Q: What surface does this nanobody cover on its target, a phage protein from Chlamydiia?

Target: MENKFTWGDPVVIAKNAPLNFHPGEFASVCGFYKISSEEGAKEFQCKLGDWVYTVEFSDRSDIQIAELYLEKYDAK

Starting binder: QVQLQESGGGLEQAGDSLRLSCAASGLIPNVLANGWFRQAPGKEREFVAYIKTSDGNTYYTNSVKGRFTISRDNAKNTVYLQMNSLKPEDTAVYYCARLAKIPGSPVGRGKFYWGQGTQVTVSS

A: Mostly strands, including target Phe26, Ser28, Cys30 and Glu56, flanked by loops bearing Trp7 and Tyr73. Numbering is sequential along each chain, not an antibody scheme. All structures and binding effects here are computed estimates, not measurements.

Q: The starting binder is our template, the best design so far. Its Thr58 (CDR2) grazes target Ala75, and Leu99 (CDR3) rests on target Cys30. Do p.Thr58Glu and p.Leu99Val make it bind better?

A: No, predicted binding stays about the same, and the template stands. Glu58 still grazes Ala75, Val99 only brushes target Ser28 and Cys30, and binder Leu32 gains contact with target Gly8. Leu99's packing seems dispensable.

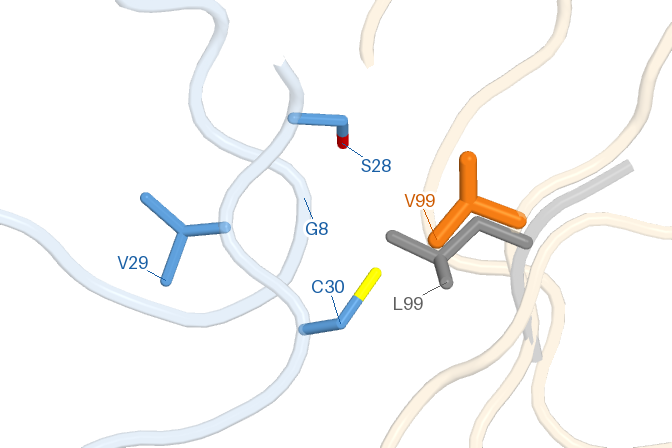
The p.Leu99Val site near target Ser28 and Cys30, with the old side chain gray, the new orange and the target blue. These views use one predicted model apiece and draw its polar contacts as dashes; a bond that most other predictions lack is treated as absent in the text.

Q: Binder Leu32 (CDR1) lies against target Trp7, and Gly110 (CDR3) hydrogen-bonds to target Cys30, backbone to backbone. Do p.Leu32Met and p.Gly110Asp leave binding unchanged?

A: No, predicted binding goes down, with no reliable pose. Aspartate may fit poorly so near the target's backbone, but either substitution could be responsible.

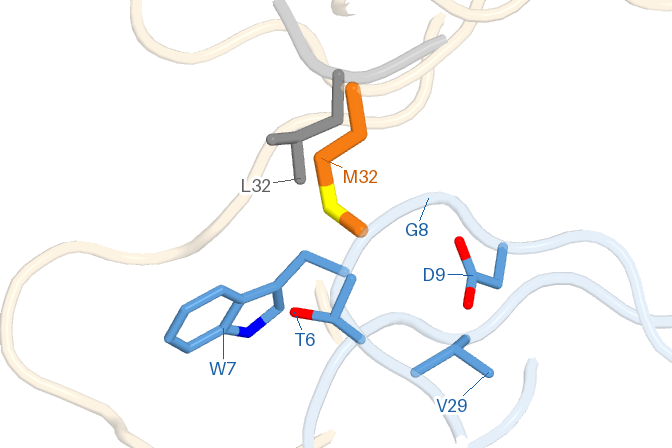
The p.Leu32Met site near target Trp7 and Gly8.

Q: In CDR3, Leu99 meets target Cys30, and Phe112 covers target Ser28 and Glu56. Do p.Leu99Tyr and p.Phe112Leu improve complementarity?

A: No, modelled binding worsens and the placement is uncertain. Tyrosine may crowd the strand, or leucine may cover it poorly.

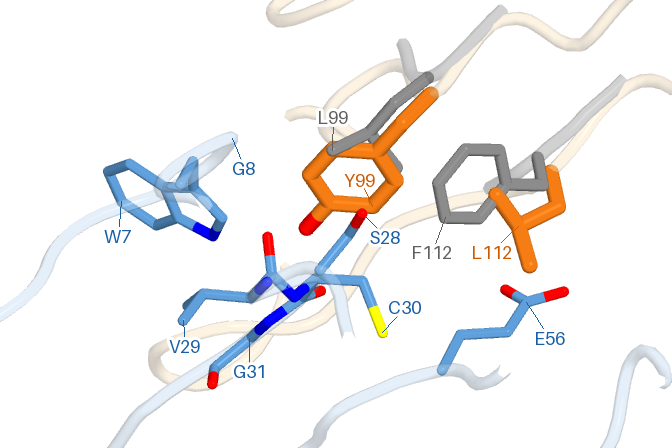
The p.Leu99Tyr and p.Phe112Leu sites near target Ser28, Cys30 and Glu56.

Q: Ala33 (CDR1) skims target Gly8. What happens to affinity with p.Ala33Gln plus p.Phe112Lys, replacing the ring over target Ser28 and Glu56?

A: Predicted affinity falls, and no convincing pose emerges. Lysine could in principle pair with Glu56, but it lacks a flat packing face. Glutamine may also contribute.

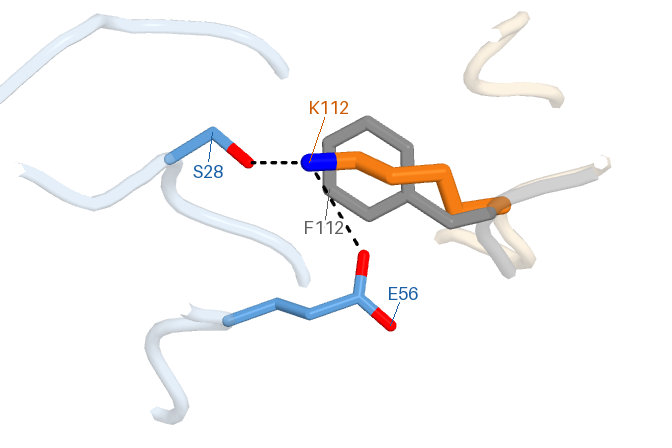
The p.Phe112Lys site near target Ser28 and Glu56.

Q: Val107 (CDR3) has no consistent contact with the target. How does p.Val107Leu affect the thermodynamic favourability of binding?

A: It is essentially unaffected in the prediction, so valine stays. Leu107 just reaches target Trp7, probably too lightly to matter, and binder Lys65 gains a hydrogen bond to the backbone of target Lys76.

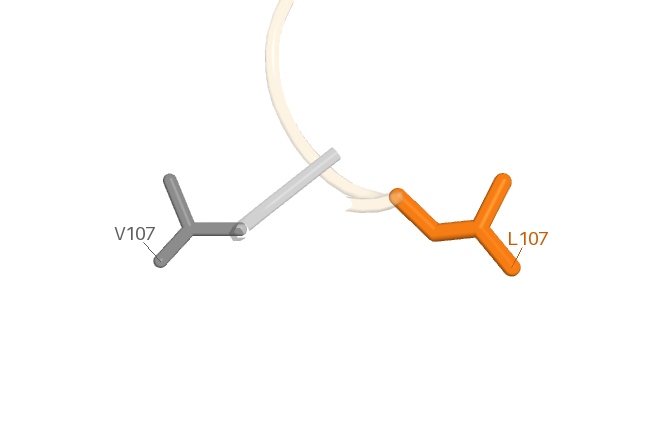
The p.Val107Leu site, with no target residue close enough to draw.

Q: Tyr50 (CDR2) sits against target Gly8, Pro10, Phe26 and Ser28, hydrogen-bonding to Ser28 and the Gly8 backbone. Ala33 skims Gly8. Is p.Ala33Gln with p.Tyr50Asn harmful or helpful?

A: Harmful, apparently: predicted binding drops, without a dependable pose. Asparagine probably lacks tyrosine's reach, though glutamine again confounds the comparison.

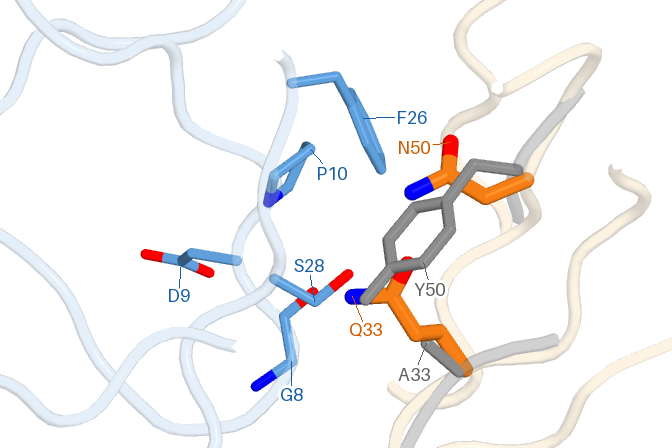
The p.Ala33Gln and p.Tyr50Asn sites near target Gly8, Pro10, Phe26 and Ser28.

Q: Gly108 (CDR3) brushes target Trp7, Cys30 and Gly31. Does p.Gly108Leu, with p.Tyr50Phe at that hydrogen-bonding tyrosine, make the binder bind better?

A: No, it is predicted to bind worse, and its position is unresolved. The missing hydroxyl or leucine's bulk could explain that.

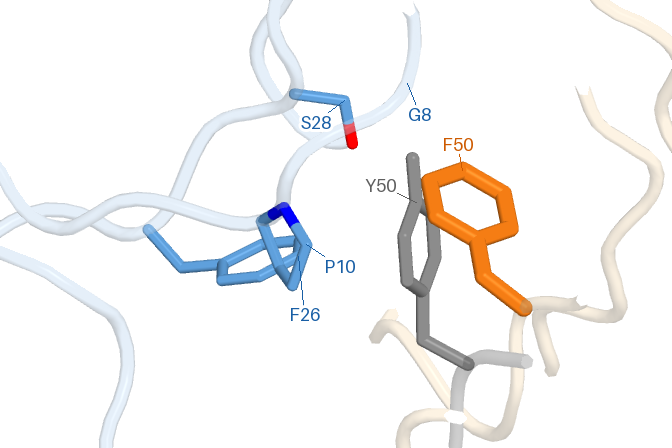
The p.Tyr50Phe site near target Gly8, Pro10, Phe26 and Ser28.

Q: Leu32 leans on target Trp7, while Arg109 (CDR3) lightly touches target Trp7, Cys30, Thr54 and Asp62. Do p.Leu32Val and p.Arg109Asn leave binding unchanged?

A: No, predicted binding goes up, and this candidate becomes the template. Val32 keeps the Trp7 contact, Asn109 grazes target Trp7, Cys30 and Gly31, and binder Val107 now meets target Tyr33. CDR3 may settle closer, but neither substitution can be credited alone.

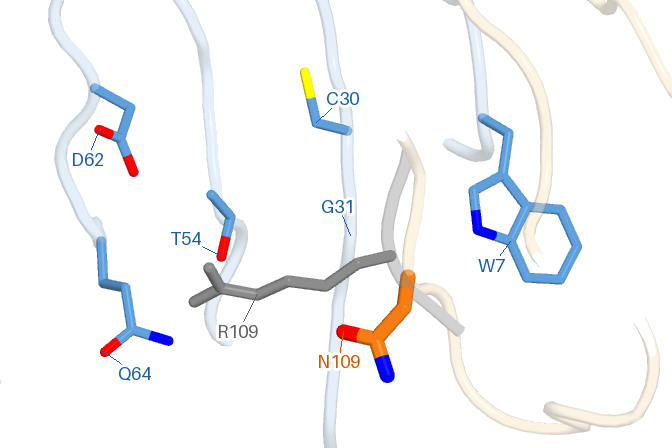
The p.Arg109Asn site near target Trp7, Cys30, Gly31 and Asp62.

Q: Tyr59 (CDR2) lies on target Pro10, Tyr73 and Ala75, and Phe112 now spans target Ser28, Cys30 and Glu56. Do p.Tyr59Met and p.Phe112Lys improve complementarity?

A: No, computed binding worsens sharply, leaving no trustworthy pose. Two rings become flexible chains, presumably costing packing at either site or both.

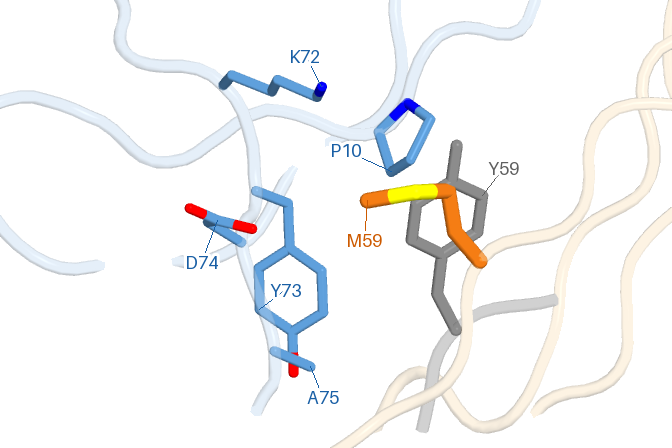
The p.Tyr59Met site near target Pro10, Tyr73 and Ala75.

Q: In this template, Gly108 makes a backbone hydrogen bond with target Phe32. What happens to affinity with p.Gly108Arg?

A: Predicted affinity rises, making this the new template. Arg108 packs against target Cys30 and Thr54 and forms salt bridges with target Glu56 and Asp62. Binder Val107 gains a backbone hydrogen bond to Thr54, and Asn109 packs against and hydrogen-bonds to target Trp7. A long, positive side chain likely suits this acidic patch, which leucine could not pair with.

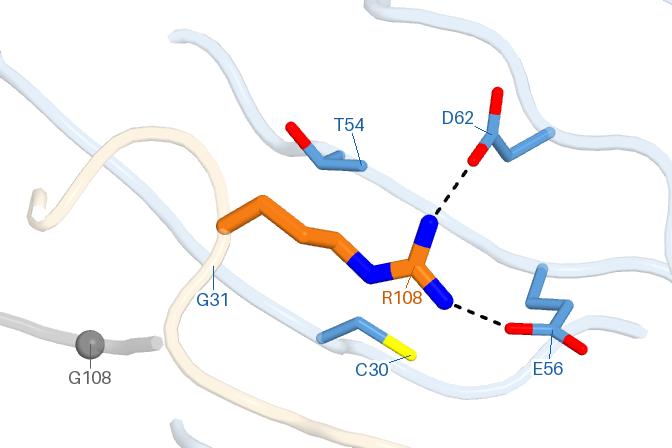
The p.Gly108Arg site near target Cys30, Thr54, Glu56 and Asp62.

Q: Phe112 still covers target Ser28, Cys30 and Glu56. How does p.Phe112Leu alone affect the favourability of binding?

A: It goes down steeply in the prediction, with no credible pose. Hydrophobicity seems insufficient: the strand surface probably needs a broad, flat ring, which also fits the lysine candidates.

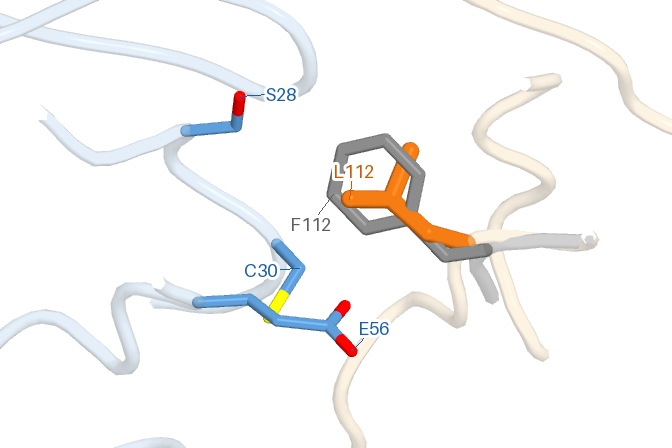
The p.Phe112Leu site near target Ser28, Cys30 and Glu56.

Q: Tyr50 retains its packing and its hydrogen bonds to target Gly8 and Ser28. Is p.Tyr50Phe alone harmful or helpful?

A: Very harmful, apparently, as predicted binding collapses and the pose becomes uncertain. Only the hydroxyl is removed, so its hydrogen bonds likely anchor the interface.

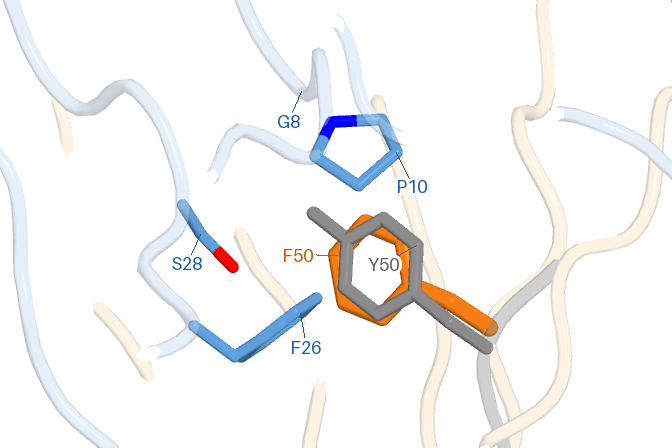
The p.Tyr50Phe site beside target Gly8, Pro10, Phe26 and Ser28.

Q: Asn109 packs against and hydrogen-bonds to target Trp7, and both it and Gly110 pair with the backbone of target Cys30. Do p.Asn109Met and p.Gly110Ala make the binder bind better?

A: No, predicted binding stays about the same, so neither is kept. Both backbone bonds survive, and Met109 trades the Trp7 hydrogen bond for packing across target Trp7, Gly31 and Phe32. Binder Lys52 gains packing with target Asp9, while Leu99 and Phe112 lose Cys30. Gains and losses may cancel.

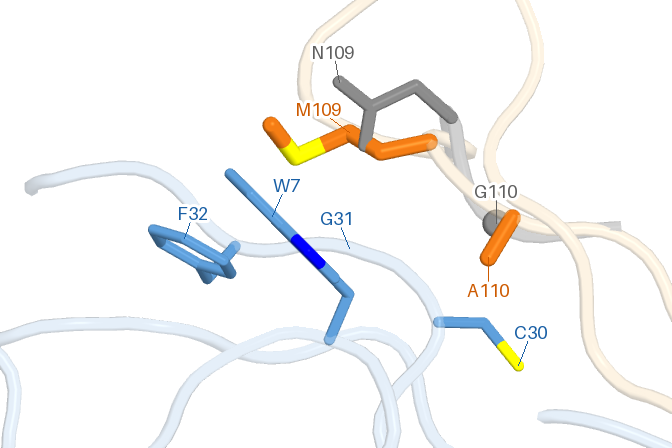
The p.Asn109Met and p.Gly110Ala sites near target Trp7, Cys30, Gly31 and Phe32.

Q: Lys101 (CDR3) rests against target Trp7, and Gly110 bonds to the target's Cys30 backbone. Do p.Lys101Phe and p.Gly110Ala leave binding unchanged?

A: Yes, roughly unchanged in the model, and the template stays. Phe101 also rests on Trp7, and Ala110 keeps the bond while adding packing against Cys30. The contacts don't explain why this brings no gain.

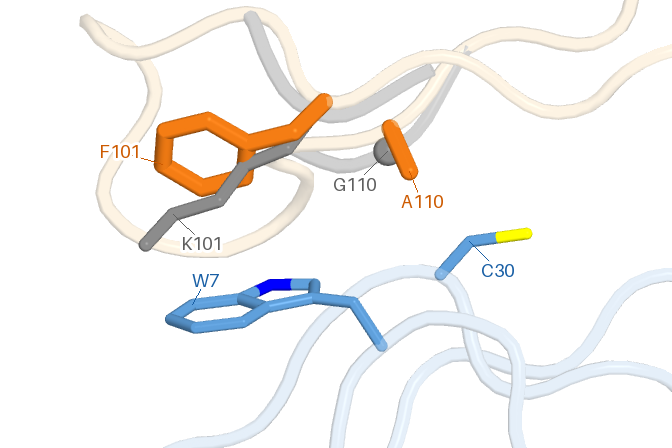
The p.Lys101Phe and p.Gly110Ala sites near target Trp7 and Cys30.

Q: Val32 touches target Trp7, and Tyr59 covers target Pro10, Tyr73 and Ala75. Do p.Val32Leu and p.Tyr59Lys improve complementarity?

A: No, predicted binding worsens greatly, with no settled pose. Leucine occupied position 32 at the start, so suspicion falls on putting a charge in place of the ring on that largely nonpolar patch.

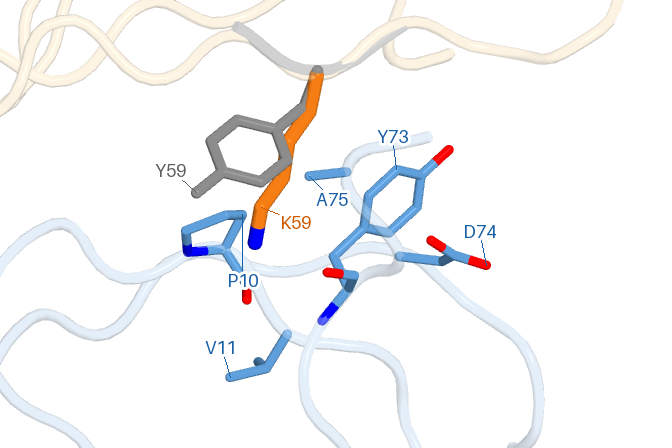
The p.Tyr59Lys site near target Pro10, Tyr73 and Ala75.

Q: What happens to affinity with p.Val32Ile, beside target Trp7, and p.Tyr50Val, at the tyrosine bonded to target Gly8 and Ser28?

A: Predicted affinity falls a long way, and the binder cannot be placed reliably. Valine has neither ring nor hydroxyl, probably explanation enough, so isoleucine's effect is unknown.

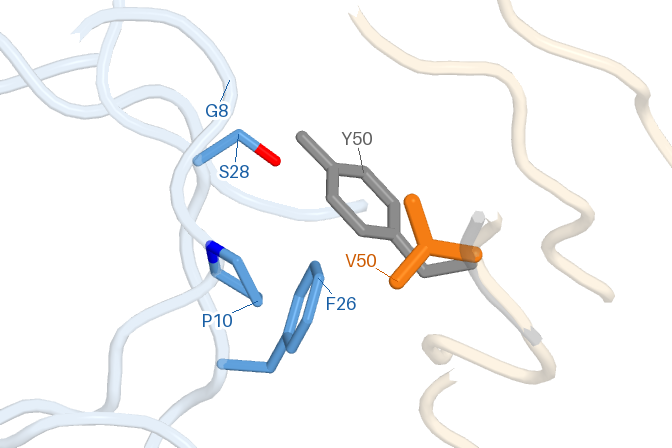
The p.Tyr50Val site near target Gly8, Pro10, Phe26 and Ser28.

Q: Val32 contacts target Trp7, and Gly110 pairs with the target's Cys30 backbone. How do p.Val32Leu and p.Gly110Ala affect the favourability of binding?

A: It goes up in the prediction, and this candidate becomes the template. Leu32 packs on Trp7, and Ala110 keeps its backbone bond and adds contact with Cys30, which binder Leu99 loses. A methyl may fit where aspartate seemingly did not, but alanine gave no gain with other partners, so the credit belongs to the pair.

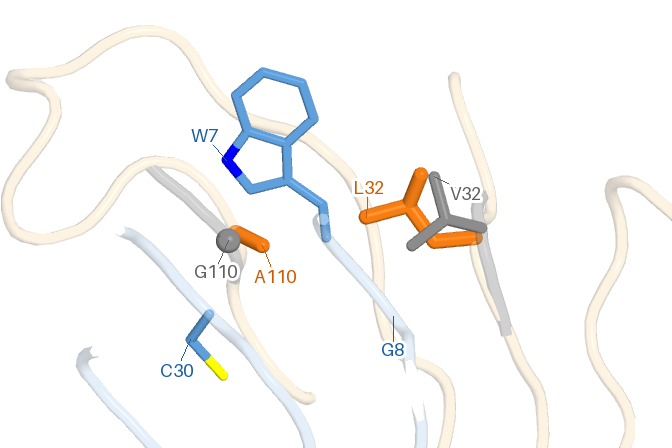
The p.Val32Leu and p.Gly110Ala sites near target Trp7, Gly8 and Cys30.

Q: Which design is best overall?

A: That one. It carries p.Gly108Arg, p.Arg109Asn and p.Gly110Ala, with Leu32 restored. It is predicted to bind far better than the starting binder, with moderate confidence in the interface.

Final binder: QVQLQESGGGLEQAGDSLRLSCAASGLIPNVLANGWFRQAPGKEREFVAYIKTSDGNTYYTNSVKGRFTISRDNAKNTVYLQMNSLKPEDTAVYYCARLAKIPGSPVRNAKFYWGQGTQVTVSS

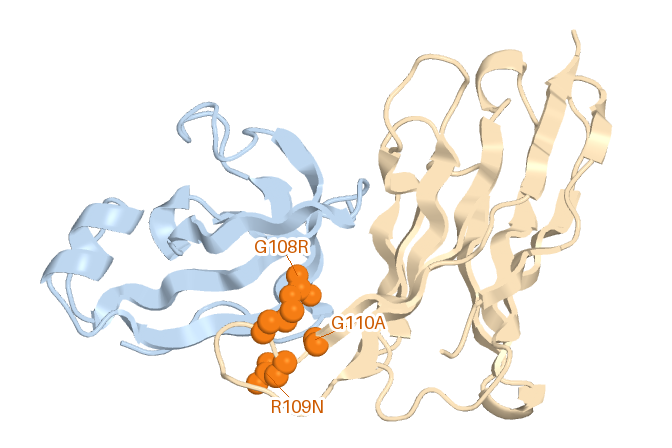
The final complex, target pale blue and binder pale orange, with side chains that differ from the start as orange spheres.

Q: What does this target want from a binder?

A: The predictions favor tyrosine at binder position 50, bonded to target Gly8 and Ser28, and phenylalanine at 112, over target Ser28, Cys30 and Glu56. They favor arginine at 108, facing target Glu56 and Asp62, and backbone pairing of 109 and 110 with target Cys30, with asparagine or methionine at 109 and a small residue at 110. Leucine or valine at 32 suits target Trp7. Tyr59 looks worth keeping, though it is never replaced alone. Binder Phe37 and Phe47 against target Phe26, and Lys52 paired with target Asp9, support the modelled interface but are never varied.

The predictions argue against removing the hydroxyl of Tyr50 or the ring of Phe112 and, less certainly, against flexible side chains at 59, glutamine at 33 or aspartate at 110.